The surface covered by this nanobody (VHH) comprised the N-terminal strand of its target, the loops at either end of that strand, and one face of a nearby helix. The target was a YkgJ family cysteine cluster protein from a Candidatus Bathyarchaeota archaeon. All structures and effects on binding described here were computed estimates, and none was measured.

Target sequence: MRHQIVLGFDPNIRFECVKCGSCCRTVFEDVIPLQLYPQEVSRIRRMGYRDSVAYIGQVHYLKAVDSHCIFLTDDGLCMLRLKYGWSPVNCRLFPITVKLINDTFILDMNWNYSSKVGCRGFGSGPTIAERFKDIERLLSEIDEYIHGNIY

Starting nanobody sequence: EVQLVESGGGLVQAGDSLRLSCTASGRTFGIFSAAWFRQAPGKEREFVSVINLYLRTTDYADSVRGRFSISADSAKNTVYLQMNSLKPEDTAVYYCAVSNIFNTGGLREPSYYDHWGQGTQVTVSS

Predicted complex (target, then binder):
Amino acid sequence: MRHQIVLGFDPNIRFECVKCGSCCRTVFEDVIPLQLYPQEVSRIRRMGYRDSVAYIGQVHYLKAVDSHCIFLTDDGLCMLRLKYGWSPVNCRLFPITVKLINDTFILDMNWNYSSKVGCRGFGSGPTIAERFKDIERLLSEIDEYIHGNIY
Amino acid sequence: EVQLVESGGGLVQAGDSLRLSCTASGRTFGIFSAAWFRQAPGKEREFVSVINLYLRTTDYADSVRGRFSISADSAKNTVYLQMNSLKPEDTAVYYCAVSNIFNTGGLREPSYYDHWGQGTQVTVSS
Repeated sequence: MRHQIVLGFDPNIRFECVKCGSCCRTVFEDVIPLQLYPQEVSRIRRMGYRDSVAYIGQVHYLKAVDSHCIFLTDDGLCMLRLKYGWSPVNCRLFPITVKLINDTFILDMNWNYSSKVGCRGFGSGPTIAERFKDIERLLSEIDEYIHGNIY
Repeated sequence: EVQLVESGGGLVQAGDSLRLSCTASGRTFGIFSAAWFRQAPGKEREFVSVINLYLRTTDYADSVRGRFSISADSAKNTVYLQMNSLKPEDTAVYYCAVSNIFNTGGLREPSYYDHWGQGTQVTVSS
């Protein structure tokens, strides 16, 4: 990773996804408010799911139906992960949000959305610091998307 | 705002050991890395060592690798520099500094550090 990384939160925060499905729900929106990169949109469309992505304010999002991500199963799992072993990078990073500013990654904790949907992953599991190598791999994926690499 | 106070400097003979301390007070949120720099008279400030306060990964300038060791005690908000096998060329004012950059790569330049201590003198006589 050639970018510097700045955290807007305490790296000792503990988080572990308990697969409650909460982050794949919304109260009043037709989308899951996690940005998709163009390469991910293309991948989802090639999988046969052309009507699963919305374009709002020059940003692509996964659609929600009846206040749920279109890919959320009844068991609170992601169908993309179950069937294809893949999901959008910002879904994998949740609850962490990422911006790239002046070649520096700025990572923040999405407290407002996490609280709104009732995410139950906080308070147990590894710290963010303990997961940092996994987070760096996800940031490298984002870096590839942003620089428009053909891969 | 954070304030950094170095201590432990002094006059020693070549081959001696010395331990520097840097204690932080005030607001410490957003401090992820701590480093030691040094400046000899007439020279630019040079990197000595850095530690990531959460990952505990370290880096050292080649001139001190194997002789100096950086460590931290989060309960005391203190970073240490253990300096062994001291040489006259280690004579300098030693500064501690802190950064909000979380990964340790590329943290050798002074410009990456937001806050600095006032420095402590280390003098090594032959």

Residues were numbered sequentially along each chain, without an antibody numbering scheme. In the starting model, binder CDR3 ran alongside target H3 to L7, CDR1 met L7 and P11, and CDR2 reached from P11 and N12 to helix residues A129 and F132. All substitutions were in the binder. Each design was built on, and compared with, the best one up to that point, termed the reference.

The first design combined F29N in CDR1 with N103Q in CDR3. F29 had no persistent target contact, whereas N103 hydrogen-bonded to the backbone of target H3 and I5 and lay against Q4 and I5. The pair was likely a setback for binding, and the complex could not be modelled reliably. Glutamine retains the amide but extends it by one carbon, which may have misaligned it with the target backbone, although F29N could also have contributed.

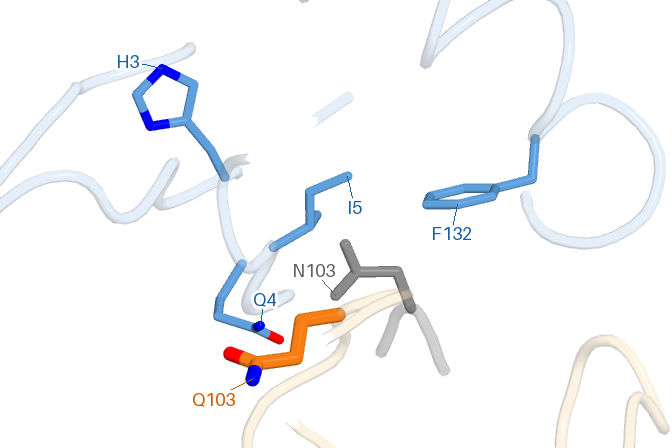
N103Q near target H3, Q4, I5 and F132, with the variant overlaid on the reference pose (old side chain gray, new side chain orange, target residues blue). Dashes in these pictures mark polar contacts in a single prediction; only those that persist from model to model count as bonds in the text.

F32I was next paired with N103I. F32, in CDR1, rested against target L7 and P11, and N103 bonded to the target backbone. In this variant, the predicted interaction was greatly weakened, and no dependable binding mode emerged. An isoleucine side chain cannot form hydrogen bonds and lacks the flat face of a ring, so both sites may have suffered.

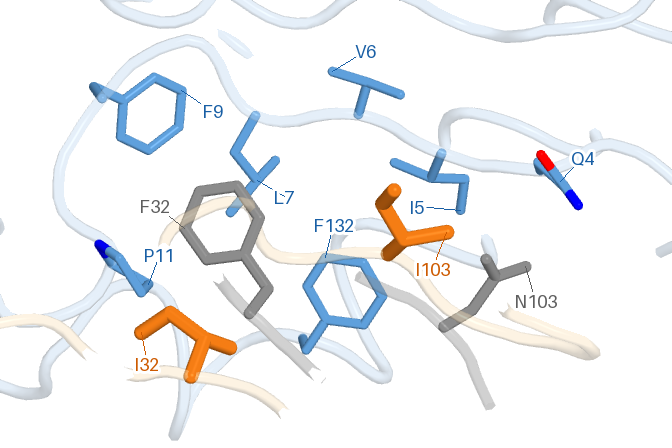
N103I and F32I with target Q4 to L7, F9, P11 and F132.

S33T and I101T altered a CDR1 residue with no regular target contact and a CDR3 residue that touched target Q4. The result was probably a large loss in affinity, with the nanobody's placement left uncertain. A smaller, more polar side chain at 101 may have covered Q4 less well, or branching at 33 may have disturbed the loops.

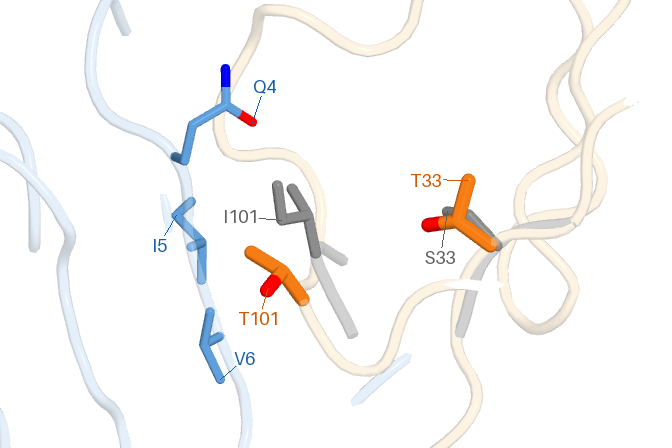
I101T and S33T near target Q4, I5 and V6, overlaid on the reference pose.

In CDR2, Y54E and L55M replaced the tyrosine lying against target P11 and N12 and the leucine lying against A129 and F132. This form was predicted to perform far worse than the reference and yielded no trustworthy pose. Aromatic rings stack well on proline, and a charged glutamate was plausibly a poor substitute. The effect of the more flexible methionine could not be separated.

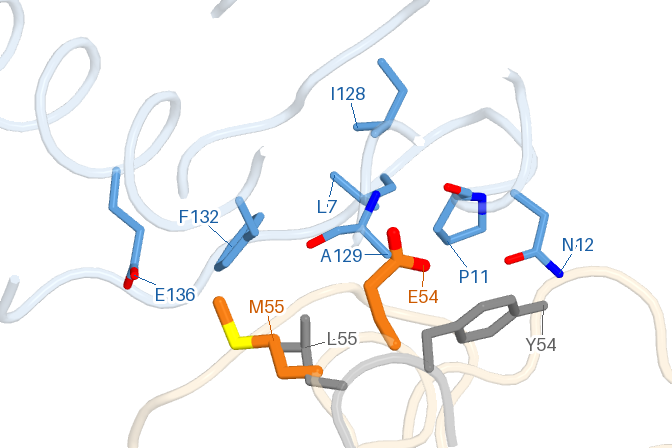
Y54E and L55M near target P11, N12, A129 and F132, overlaid on the reference pose.

F32A with L55F changed the binder's contacts with target L7 and P11 and with A129 and F132, respectively. This design was expected to bind more loosely, and its orientation was unresolved. Alanine presumably left L7 and P11 uncovered, and a ring at 55 may have fitted the helix less well than leucine.

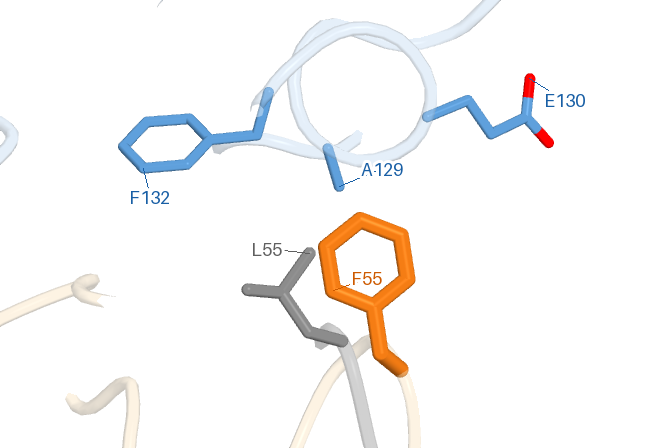
L55F beside target A129, E130 and F132.

F32Y was then combined with G105L. F32 contacted target L7 and P11, while G105, in CDR3, offered only a backbone hydrogen bond to Q4. The pair was likely an improvement in binding and became the reference. Y32 kept the ring contacts and added hydrogen bonds to the backbone of L7 and F9, presumably through its hydroxyl. L105 retained the bond to Q4 and laid its side chain along R2, H3 and Q4. Each substitution thus extended an existing interaction, and either or both could have produced the gain.

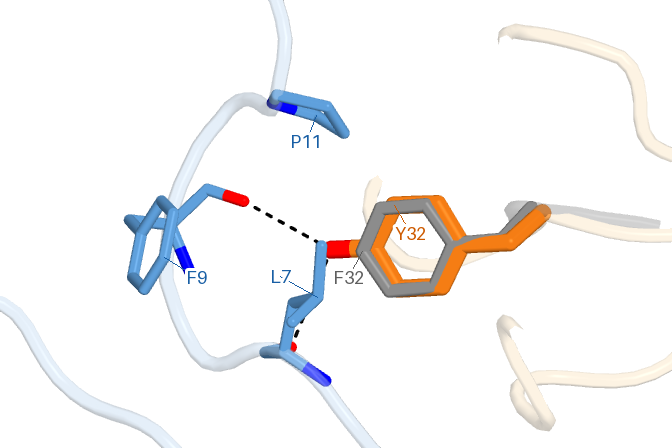
F32Y with target L7, F9 and P11.

F29T and L55A shortened a side chain that made no lasting target contact and another that met target A129 and F132. The modelled interaction was much weaker in this variant, and no credible pose was obtained. Alanine was probably too short to fill the space against the helix, though an effect of F29T on CDR1 remained possible.

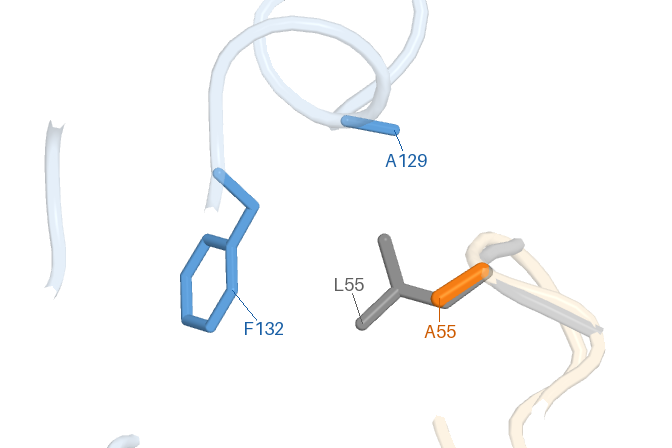
L55A near target A129 and F132, overlaid on the reference pose.

Y54W with N103L replaced the ring at target P11 and N12 and the amide bonded to H3 and I5. A large drop in affinity was the probable outcome, and the interface could not be defined. Leucine resembles asparagine in size and shape but lacks its polar atoms, suggesting that filling this site was not enough. The bulkier tryptophan was an alternative cause.

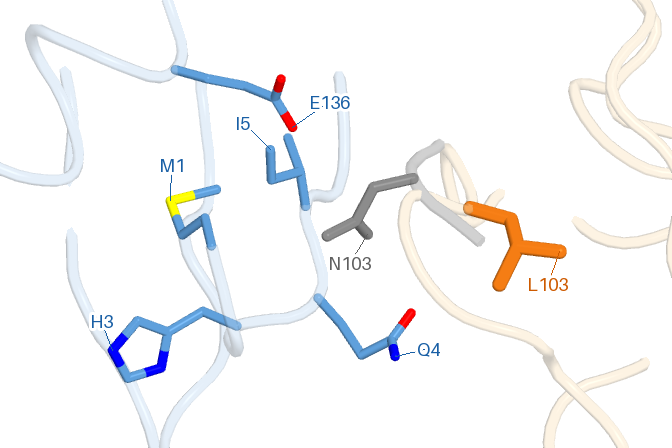
N103L with target M1, H3, Q4, I5 and E136.

F102N and L105V both lay in CDR3. F102 formed a main-chain hydrogen bond with target I5 and nestled among L7, P11 and F132, while L105 covered R2 to Q4 and bonded to Q4. The computed performance of this form fell far below that of the reference, with no well-determined pose. A small polar side chain at 102 probably could not fill the hydrophobic cleft between strand and helix, and valine shortened the reach at 105.

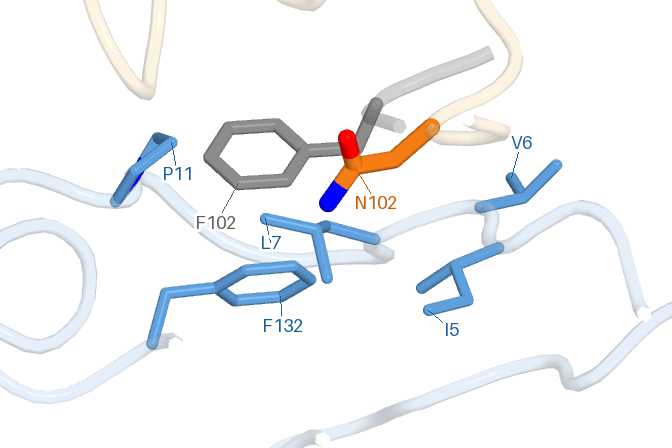
F102N near target I5, L7, P11 and F132, overlaid on the reference pose.

Further along CDR3, S111E and Y112N changed a serine with no consistent target contact and a tyrosine that, in the reference, leaned on target Q4. This design was predicted to bind more tightly and was carried forward. E111 remained off the interface, N112 only grazed Q4, and F102 regained a contact with A129 seen in the starting model. These contacts did not clearly explain the gain, which may have reflected a small shift of the loop.

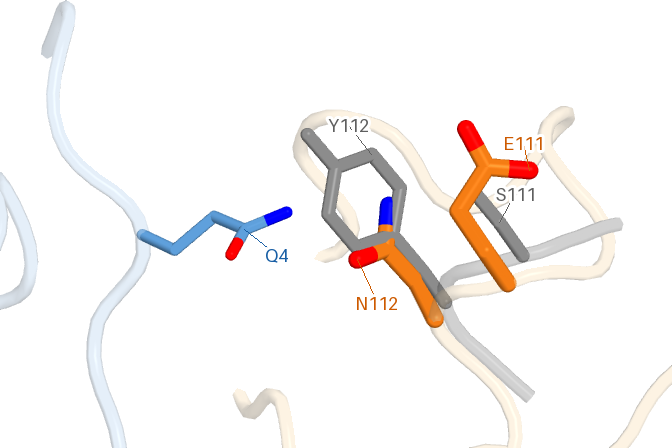
Y112N and S111E with target Q4.

F102I and N103Y altered adjacent CDR3 residues. F102 bonded to target I5 and touched L7, P11, A129 and F132. N103 bonded to H3 and I5 and by now touched F132 as well as Q4 and I5. The pair was likely a major setback for binding, and the model settled on no reliable arrangement. Isoleucine, though hydrophobic, may not have spanned the cleft, and tyrosine was unlikely to reproduce the short-range bonds of asparagine.

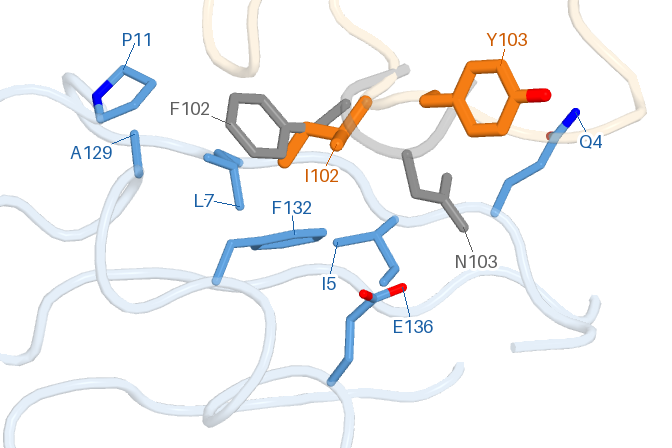
N103Y and F102I near target Q4, I5, L7, P11 and F132, overlaid on the reference pose.

Y54W was tested again, this time with L105S. Y54 contacted target P11 and N12, and L105 contacted R2 to Q4. The predicted interaction was severely weakened, leaving the pose in doubt. Serine presumably gave up most of the leucine's contact surface. The recurrence of Y54W in a poor design also suggested that the larger ring fitted badly, although it was never tested alone.

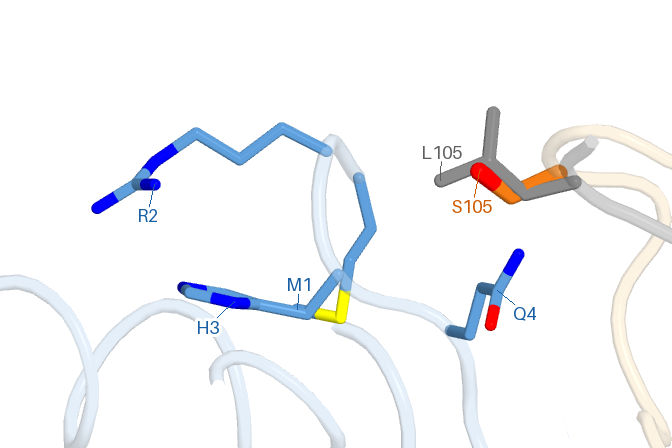
L105S beside target M1, R2, H3 and Q4.

A34M in CDR1 and T104L in CDR3 changed residues that had no sustained contact with the target. The result was probably a gain in affinity, and this design became the reference. Neither new side chain engaged the target, and F102 lost its contact with A129, so the interface offered no explanation. The larger hydrophobic side chains may have supported the binding loops through packing within the nanobody.

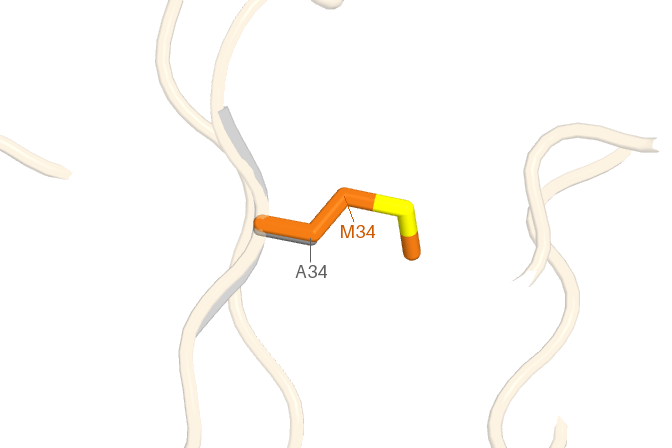
A34M, with no target residue close enough to be drawn.

F29Y was paired with G106S. In the current reference, F29 touched target F9, and G106, in CDR3, brushed Q4. This form was expected to perform worse than the reference. Y29 no longer held the F9 contact, S106 remained marginal, and binder N112 gained a hydrogen bond to Q4. Losing the aromatic contact, or the flexibility of glycine, may have outweighed that bond.

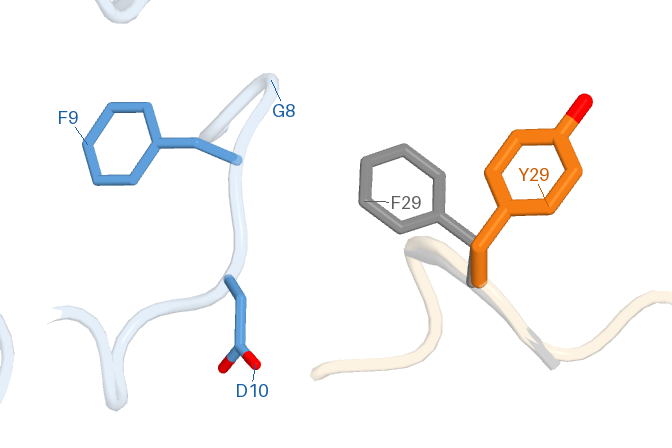
F29Y near target G8, F9 and D10.

N100S and L105Y replaced the CDR3 residues lying against target V6 and against R2 to Q4. Looser binding was predicted for this design. S100 made only glancing contact with I5 and V6, whereas Y105 kept the same partners as leucine and the backbone bond to Q4. Reduced coverage of V6 was the more visible explanation, though a cost from the tyrosine was not excluded.

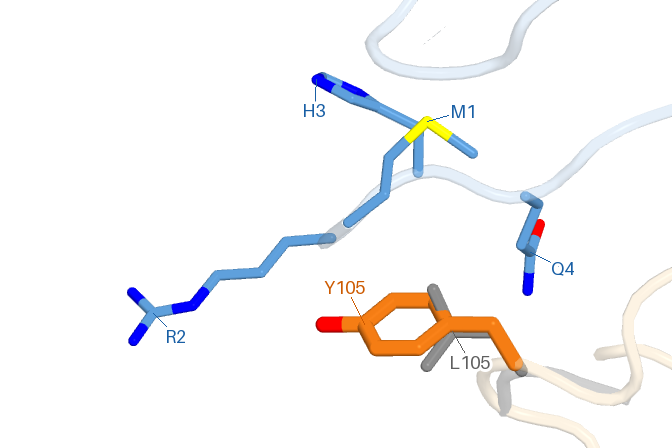
L105Y beside target M1, R2, H3 and Q4.

N103T with L105E changed the residue bonded to the backbone of target H3 and I5 and the residue covering R2 to Q4. The combination was likely a severe setback for binding. T103 touched only I5 and formed none of the asparagine's hydrogen bonds, and binder N100 lost contact with V6. E105 kept the leucine's contacts and added a salt bridge to R2. That probably exposed charge pair appeared unable to compensate for the loss of anchoring at 103.

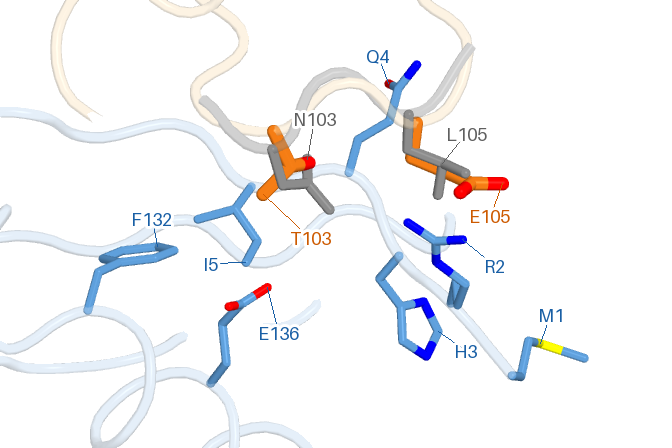
N103T and L105E with target M1 to I5, F132 and E136.

L55R and F102V replaced the leucine against target A129 and F132 and the phenylalanine that bonded to I5 and met L7, P11 and F132. The computed interaction was far weaker, and the nanobody could not be placed with certainty. Valine probably underfilled the cleft, while arginine brought a positive charge to a nonpolar patch next to target K133.

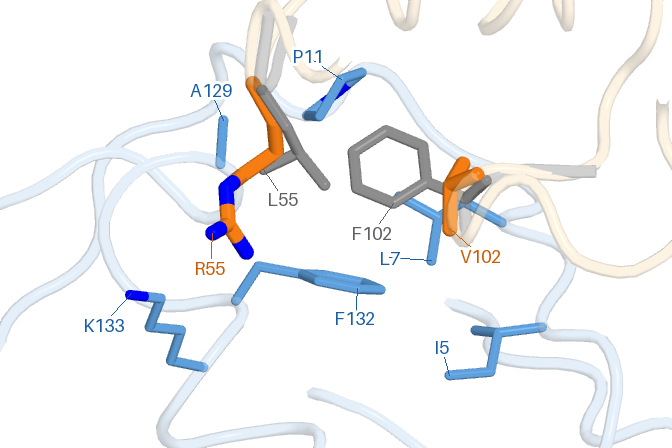
F102V and L55R with target I5, L7, P11, A129, F132 and K133.

The best design overall carried F32Y, A34M, T104L, G105L, S111E and Y112N. It was predicted to bind far better than the starting nanobody, and its interface was modelled with confidence.

Final nanobody sequence: EVQLVESGGGLVQAGDSLRLSCTASGRTFGIYSMAWFRQAPGKEREFVSVINLYLRTTDYADSVRGRFSISADSAKNTVYLQMNSLKPEDTAVYYCAVSNIFNLLGLREPENYDHWGQGTQVTVSS

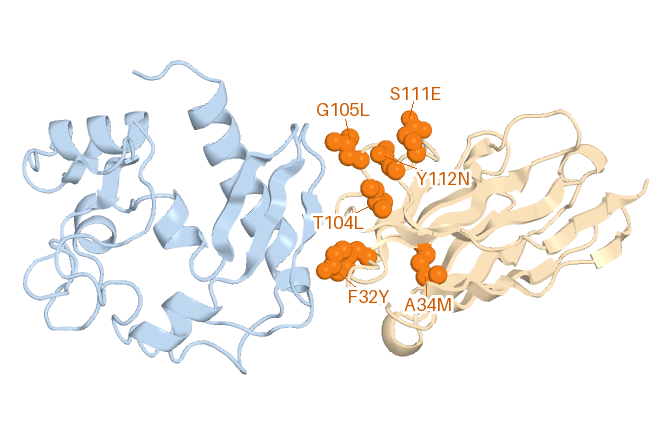
The final complex, with the target in pale blue, the binder in pale orange and the side chains that differ from the start as orange spheres.

Because substitutions were always made in pairs, preferences at single positions remained inferences. The predictions favored a binder that hydrogen-bonded to the backbone of the target's N-terminal segment while covering the hydrophobic surface between it and the helix. At the center, this meant asparagine at binder position 103, bonded to target H3 and I5, and phenylalanine at 102, among L7, P11 and F132. Tyrosine at 32 supplied a ring for L7 and P11 together with bonds to the backbone of L7 and F9. Around these, the favored residues were Y54 at target P11 and N12, L55 at A129 and F132, L105 along R2 to Q4, N100 at V6, I101 at Q4 and F29 at F9. Changes with little or no target contact also helped, for reasons that stayed unclear. The predictions argued against replacing N103, even with similar side chains, against removing the rings at 32 and 102, against changing size or adding charge at 54 and 55, and against trading backbone hydrogen bonds for a peripheral salt bridge.